Designing a minibinder against a bacterial ArsR family transcriptional regulator

This site on a bacterial ArsR family transcriptional regulator posed a problem of mixed chemistry. Aromatic and aliphatic side chains on its helices and loops lay among charged and polar groups, so a binder had to cover the oily surface while leaving the polar groups either paired or in water.

Target sequence: MKTVITVPRQADICNIPCFEHDKVAAVQASLAKEESRLHELAEFYKLLGNTTRLRILLALDQRELCVCDIAHVLGLSLAATSHQLKLLRDQGWLRMRNDGRMVYYRLHSEYLVKAIKGDLTLLEAKAG

Starting binder, 63 residues with two helices facing the site: NEEEIEKEIDEVHDKLEKKLEEKIEKVKKILGGKSLQIAIQPLIHSFLFDFSKAVKEIRRRHQ

This is the structural model for those sequences.
């Protein structure tokens, strides 16, 4: 024999009465004001929230590498490497040049890698 | 056209980078060492956000 507590149901939305309705409404309003900025922030974090892309950016710090050499650094296929490079290039973080033999990539801005290295330094201080 | 997009991206990059470097120079006059590194990190992140947003807008306008 089971005791079942009946909960009012509504599809995909919490159907339990709101505990702090004024507080919830205030938070909802606050988040609504930030919706566009939160989306932009999340997209920026998604770009950097990938270890392969971080490794590419660090590998290109103060140097230029051809696509093949980047693939070797990453241990990935040329196709997978090219895909990651295209994502970074489309966002303006990489520049490409072709010298007739090879396709080379370099950082467009030193400041993306500076930010990454600054964050790594802060992580090391906490760990140490 | 990709060449036009890249030129616009270069232009906005240079403009935003110049503003960032001016802010960093002001901080360098006051701070050094680790204090400087900590103080400029949010300035660099602000530049990254502004640049990322600008690139997306440039590409949207050329669609």
């Amino acid at each position: 024999m089971k005791t079942v507590i009946t909960v009012p149901r509504q599809a995909d939305i919490c159907n339990i009465p709101c505990f702090e309705h004024d507080k919830v409404a205030a938070v909802q309003a606050s988040l609504a004001k930030e919706e566009s900025r939160l989306h932009e922030l999340a997209e920026f974090y998604k770009l950097l929230g990938n270890t392969t892309r971080l490794r590419i950016l660090l590998a290109l710090d103060q140097r230029e590498l051809c696509v093949c050499d980047i693939a070797h650094v990453l241990g990935l296929s040329l196709a997978a490497t090219s895909h990651q490079l295209k994502l970074l290039r489309d966002q303006g973080w990489l520049r490409m040049r072709n010298d007739g033999r090879m396709v080379y990539y370099r950082l467009h801005s030193e400041y993306l890698v500076k930010a990454i290295k600054g964050d790594l330094t802060l992580l090391e201080a906490k760990a140490g | 056209n990709e060449e036009e997009i890249e030129k616009e991206i270069d232009e906005v990059h240079d403009k935003l980078e110049k503003k960032l470097e001016e802010k960093i120079e002001k901080v360098k006059k006051i701070l050094g060492g680790k204090s400087l590194q900590i103080a400029i990190q949010p300035l660099i992140h602000s530049f990254l956000f502004d640049f990322s947003k600008a690139v997306k807008e440039i590409r949207r306008r050329h669609q």

All structures and binding outcomes described here were computed, and none was measured. Each variant was made from the best design at that point, called the template, and compared with it. Substitutions always refer to the binder.

Lys56Leu, in helix 2, left predicted binding about the same and was not kept. The lysine had only grazed the target's Glu43, Phe44 and Gln91, and the leucine grazed Gln91 alone, suggesting that neither contributed much.

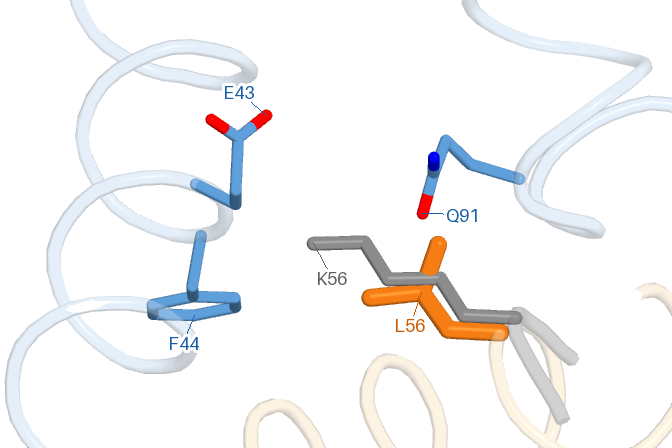
Lys56Leu, with the old side chain in gray, the new one in orange, and target Glu43, Phe44 and Gln91 in blue. Dashes in these pictures mark polar contacts in a single prediction; the text counts only contacts that most of the models share.

Phe49Met, also in helix 2, made no appreciable predicted difference, so the template stood. Both side chains rested against the target's Leu41 and Phe44, where a flexible hydrophobic chain could apparently stand in for a ring.

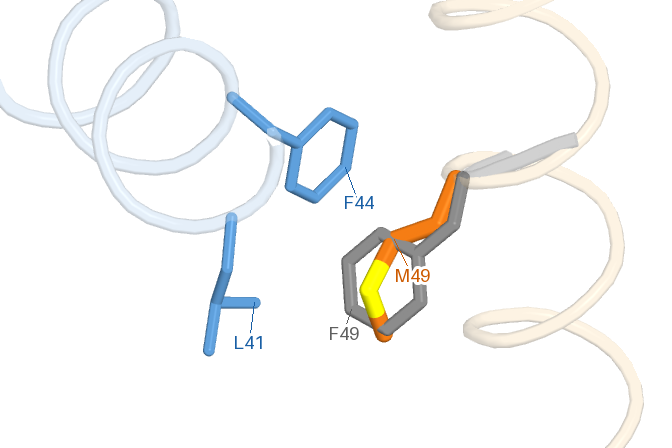
Phe49Met beside target Leu41 and Phe44.

Ile9Gln/Leu48Phe gave a predicted loss and was discarded. Binder position 9, in helix 1, made only glancing contact either way. In helix 2, the binder's Leu48 had nestled among target Phe44, Trp93, Tyr111 and Leu112. Phenylalanine gave up Tyr111 and reached the target's Ala115 and its own Leu48. The ring may have fitted this hydrophobic patch less well, but its effect was not isolated.

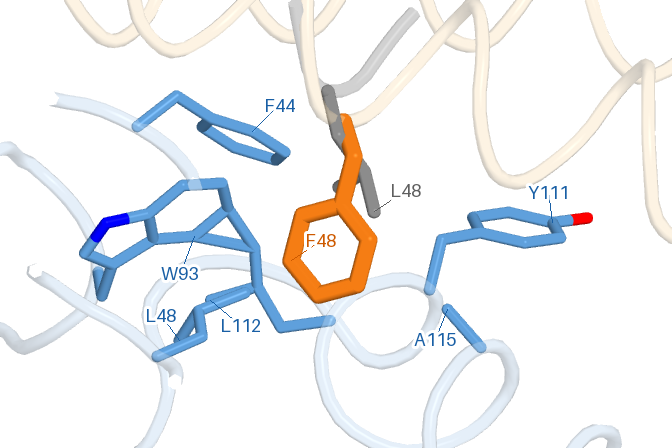
Leu48Phe among target Phe44, Leu48, Trp93, Tyr111, Leu112 and Ala115.

Leu48Ile/Val55Gln was expected to be a weaker binder and was dropped. It changed the branching at binder position 48 and put a longer, polar side chain where valine had met target Gln91. The variant could not be placed reliably on the target, leaving no contacts to explain the result.

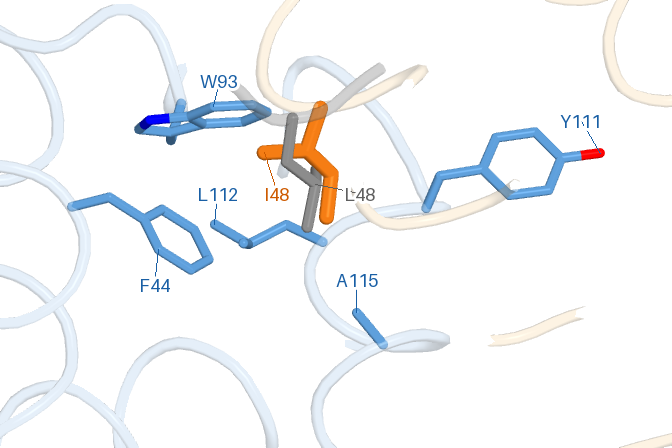
Leu48Ile with target Phe44, Trp93, Tyr111, Leu112 and Ala115.

Leu48Met/Val55Thr brought a predicted loss and was set aside. Methionine traded the target's Tyr111 and Leu112 for its Leu48 and Ala115, while threonine added a hydrogen bond to the backbone of target Gln91. The binder's Phe49 also lost touch with target Leu41. New hydrogen bonds may have failed to repay the disturbed packing, though neither substitution could be blamed alone.

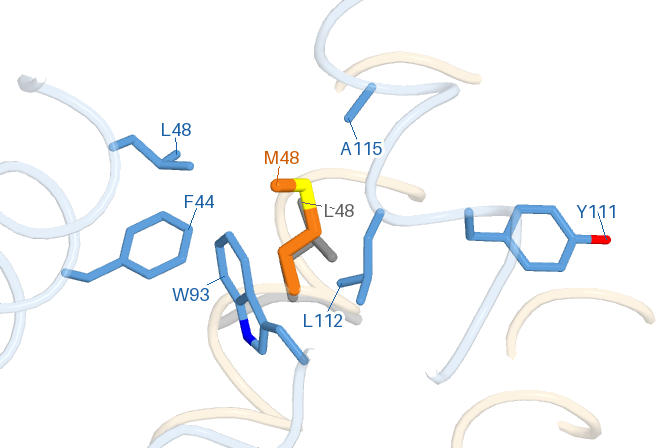
Leu48Met among target Phe44, Leu48, Trp93, Tyr111, Leu112 and Ala115.

Ser52Phe, in helix 2, produced a predicted gain and became the template. Serine had lain against target Phe44 only, whereas the ring also reached Glu43, Leu47 and Gln91. Burying more nonpolar surface probably outweighed the packing lost between binder Lys53 and target Glu40.

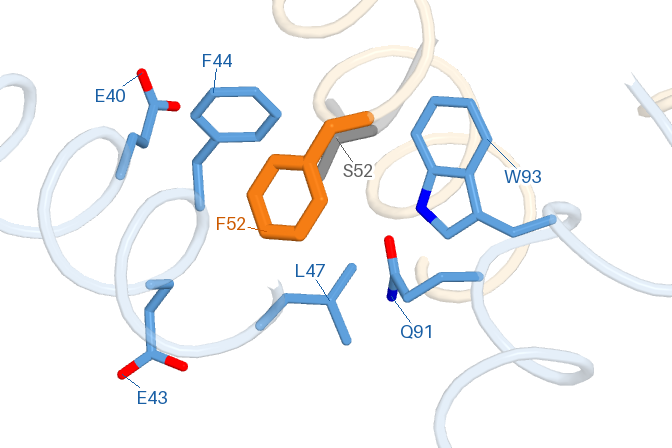
Ser52Phe with target Glu43, Phe44, Leu47 and Gln91.

Ile44Tyr/Phe51Tyr, both in helix 2, was predicted to be neutral and was not adopted. The binder's Tyr44 kept the contacts with target Tyr111 and Ala115 and added Lys114. Its Tyr51 gained a hydrogen bond to the backbone of target Gly92 but left Trp93, perhaps an even exchange.

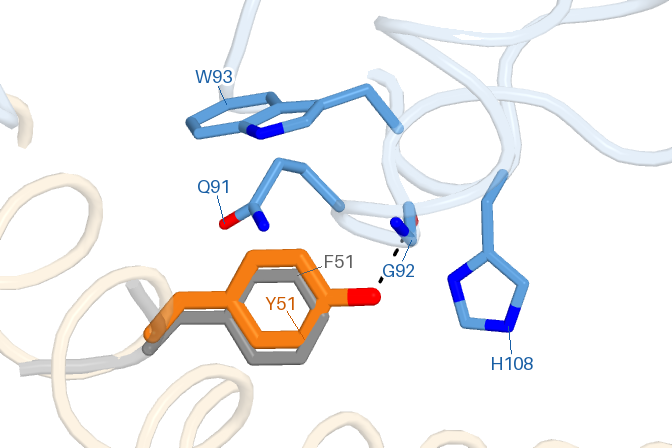
Phe51Tyr near target Gln91, Gly92, Trp93 and His108.

With Ile44Tyr alone, predicted binding held level and the template stayed. Tyrosine again extended to target Lys114 while retaining Tyr111 and Ala115. The position seemed to have room for a ring without profiting from one.

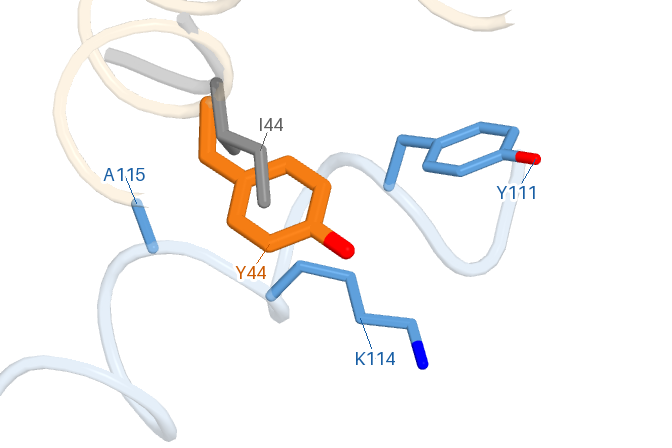
Ile44Tyr beside target Tyr111, Lys114 and Ala115.

Asn1Ser/Phe49Ile led to a predicted loss and was rejected. Binder position 1, in a terminal loop, had no lasting target contact in either form. The binder's Phe49 had spanned target Glu40, Leu41 and Phe44, but isoleucine reached only Phe44. That smaller footprint was the likelier cause, although it was not tested separately.

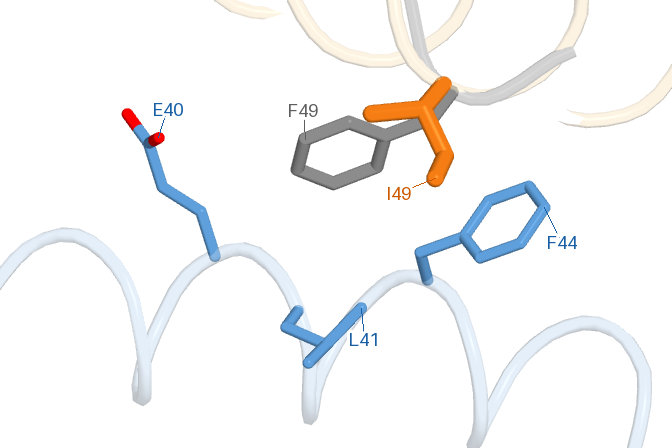
Phe49Ile with target Glu40, Leu41 and Phe44.

Phe52His was expected to give a weaker binder, so phenylalanine remained. Histidine stayed against target Phe44 and hydrogen-bonded to Gln91, but no longer covered Glu43 or Leu47. The polar bond apparently did not make up for the hydrophobic surface given up.

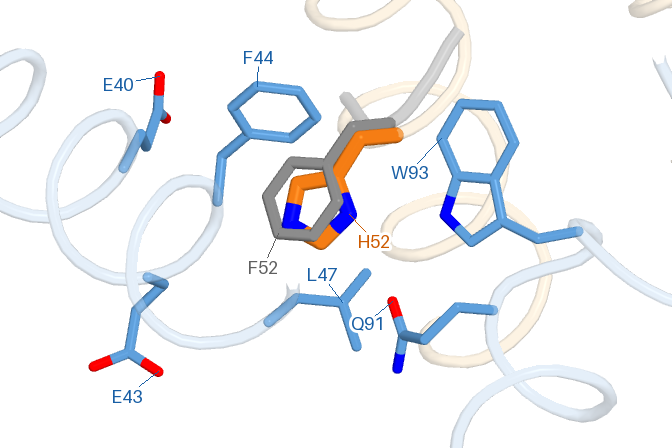
Phe52His with target Glu43, Phe44, Leu47 and Gln91.

Phe52Gln was another predicted loss and was not retained. Glutamine touched target Phe44 and bonded to the Glu40 backbone, while the binder's His13 and His45 lost their hydrogen bonds to target Ser109 and Asp119. Together with serine and histidine, this suggested that the position favored a large nonpolar side chain over a polar one.

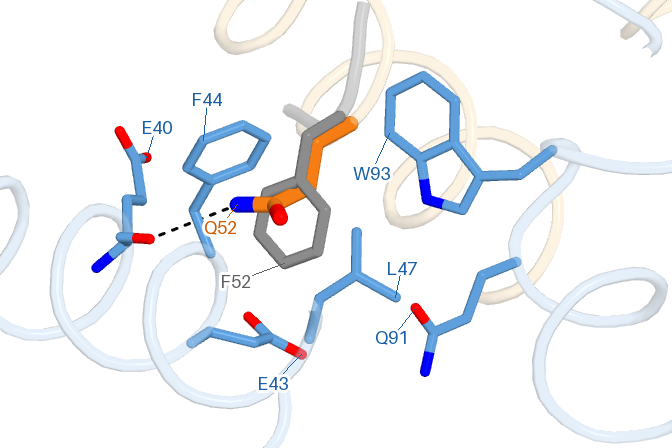
Phe52Gln with target Glu40, Glu43, Phe44, Leu47 and Gln91.

Ile9Glu/Phe49Ile was expected to be a stronger binder, and both substitutions joined Ser52Phe in the template. Where the binder's Ile9 had merely skimmed the surface, glutamate formed a salt bridge with target Arg95 and lay against His108. Binder Ile49 again reached only target Phe44. Since Phe49Ile had earlier accompanied a predicted loss, the new charge pair was a plausible explanation, but no variant isolated it.

The surrounding contacts shifted too. The binder's His13 and Glu17 gained contacts with target Tyr111, and its Leu48 left target Trp93. In this template, binder Phe52 lay against target Gly92, Trp93 and Leu112.

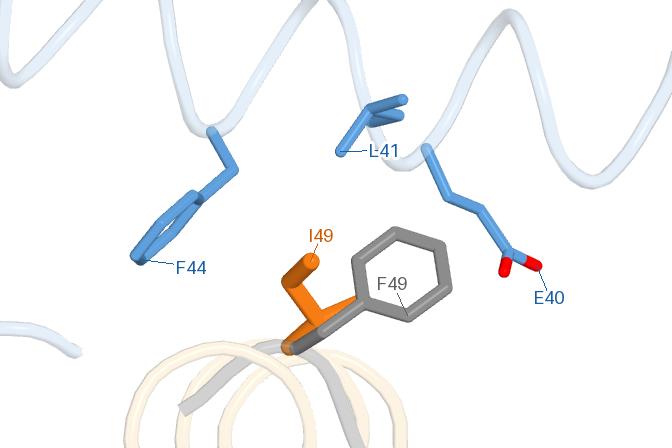
Phe49Ile beside target Glu40, Leu41 and Phe44.

Phe51Tyr on its own gave a predicted loss and was discarded. The ring moved from target His108 and Ser109 to Gly92 and Trp93, hydrogen-bonding to the Gly92 backbone. Meanwhile the binder's Glu9 lost its packing with target His108, and its His13 and Glu17 lost contacts with target Tyr111. The substitution had been tolerated alongside Ile44Tyr in the earlier template, so its cost may have depended on the new arrangement of helix 1.

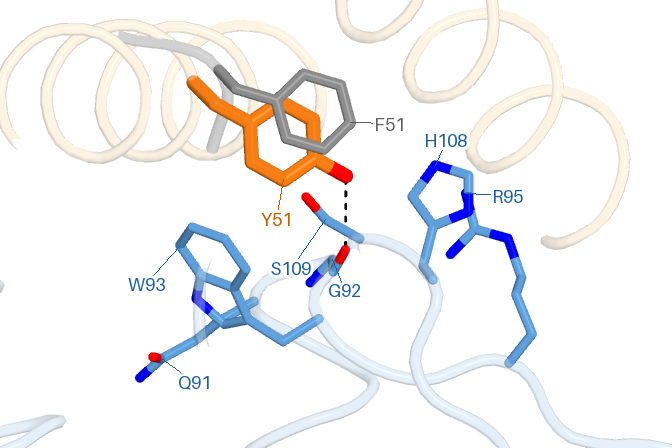
Phe51Tyr near target Gly92, Trp93, His108 and Ser109.

Leu48Ile by itself caused a large predicted loss, and leucine stayed. Isoleucine retained target Phe44, Tyr111 and Leu112 and even added Trp93, so its own contacts did not explain the result. Branching next to the backbone may have altered how the binder sat, since helix 1 lost the same contacts as with Phe51Tyr.

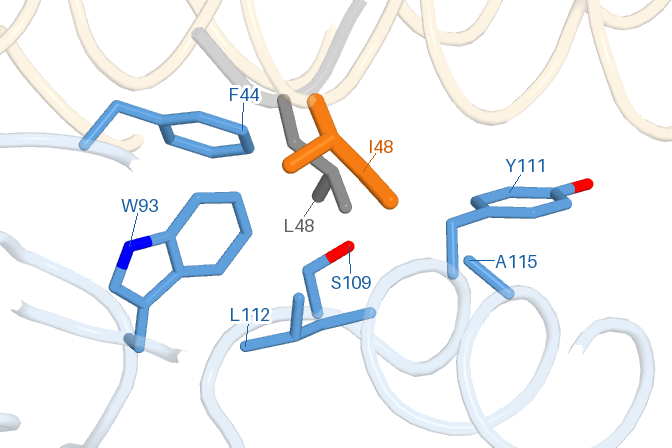
Leu48Ile among target Phe44, Trp93, Tyr111 and Leu112.

Glu21Leu, in helix 1, left predicted binding essentially unchanged and was not carried forward. A hydrogen bond to target Tyr111 gave way to a faint contact, implying that this bond was dispensable.

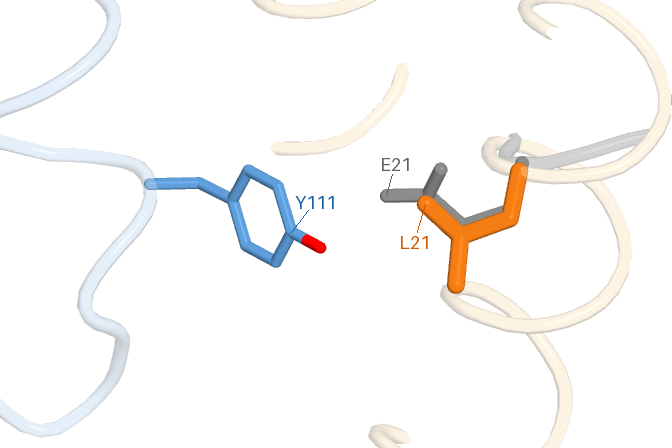
Glu21Leu beside target Tyr111.

Glu21Leu/Gln41His was expected to be a much weaker binder and was dropped. Leucine again only brushed target Tyr111. In helix 2, the binder's Gln41 had hydrogen-bonded to target Asp119 and the Ala115 backbone while lying against Gly118 and Leu122. Histidine kept the Asp119 bond and touched Ala115, but lost the rest. With Glu21Leu neutral alone, the loss pointed to Gln41His, at least in this pairing, perhaps because a rigid ring could not reproduce the geometry of the amide.

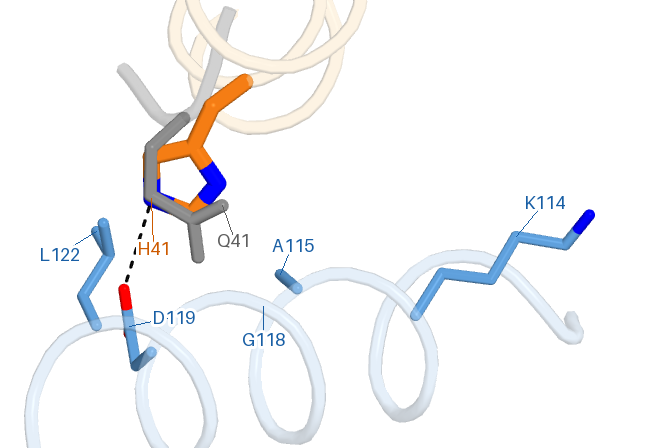
Gln41His with target Ala115, Gly118, Asp119 and Leu122.

Leu20Ile/Arg59Leu resulted in a large predicted loss and was rejected. Binder position 20, in helix 1, met target Tyr111 either way. Near the end of helix 2, the binder's Arg59 had hydrogen-bonded to the backbone of target Arg89, which a leucine side chain cannot do, and the replacement scarcely reached target Asp90. Helix 1 also lost contacts with target Tyr111 at other positions, and either substitution could have contributed.

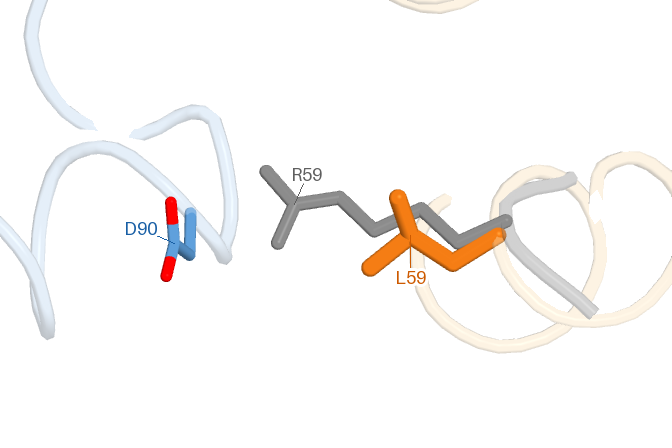
Arg59Leu near target Asp90, with the old binder laid onto the new pose.

The best design overall was Ile9Glu/Phe49Ile/Ser52Phe. It was expected to be a much stronger binder than the starting design, and its interface was modelled with confidence.

Final sequence: NEEEIEKEEDEVHDKLEKKLEEKIEKVKKILGGKSLQIAIQPLIHSFLIDFFKAVKEIRRRHQ

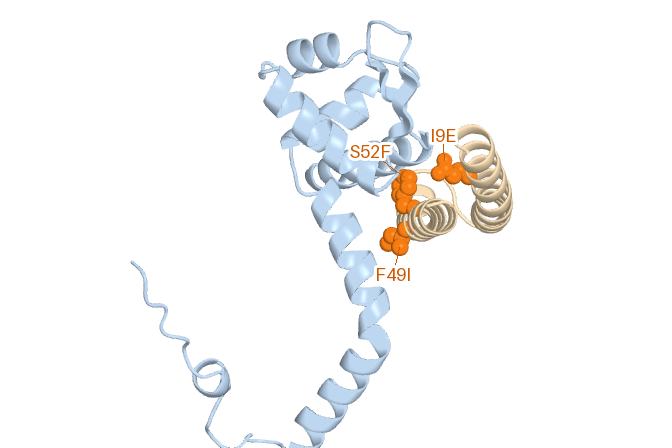
The whole final complex, with the target pale blue, the binder pale orange, and side chains that differ from the start as orange spheres.

For this target, the predictions favored a hydrophobic center on binder helix 2, with leucine at 48 against target Phe44, Tyr111 and Leu112, and phenylalanine at 51 and 52. Around it they favored matched polar groups: acidic side chains at binder positions 9 and 10 facing target Arg95, and glutamine at 41 bonding to target Ala115 and Asp119. Arginine at binder position 59 supplied a bond to the target's backbone, although the evidence for positions 9 and 59 came only from paired substitutions, and position 10 was never varied. Binder positions 21, 44 and 56 tolerated the replacements tried, and 49 accepted methionine, or isoleucine when paired with Ile9Glu. The predictions argued against polar residues at 52, histidine at 41, tyrosine at 51 in the final arrangement, and replacing the leucine at 48, even with its isomer isoleucine.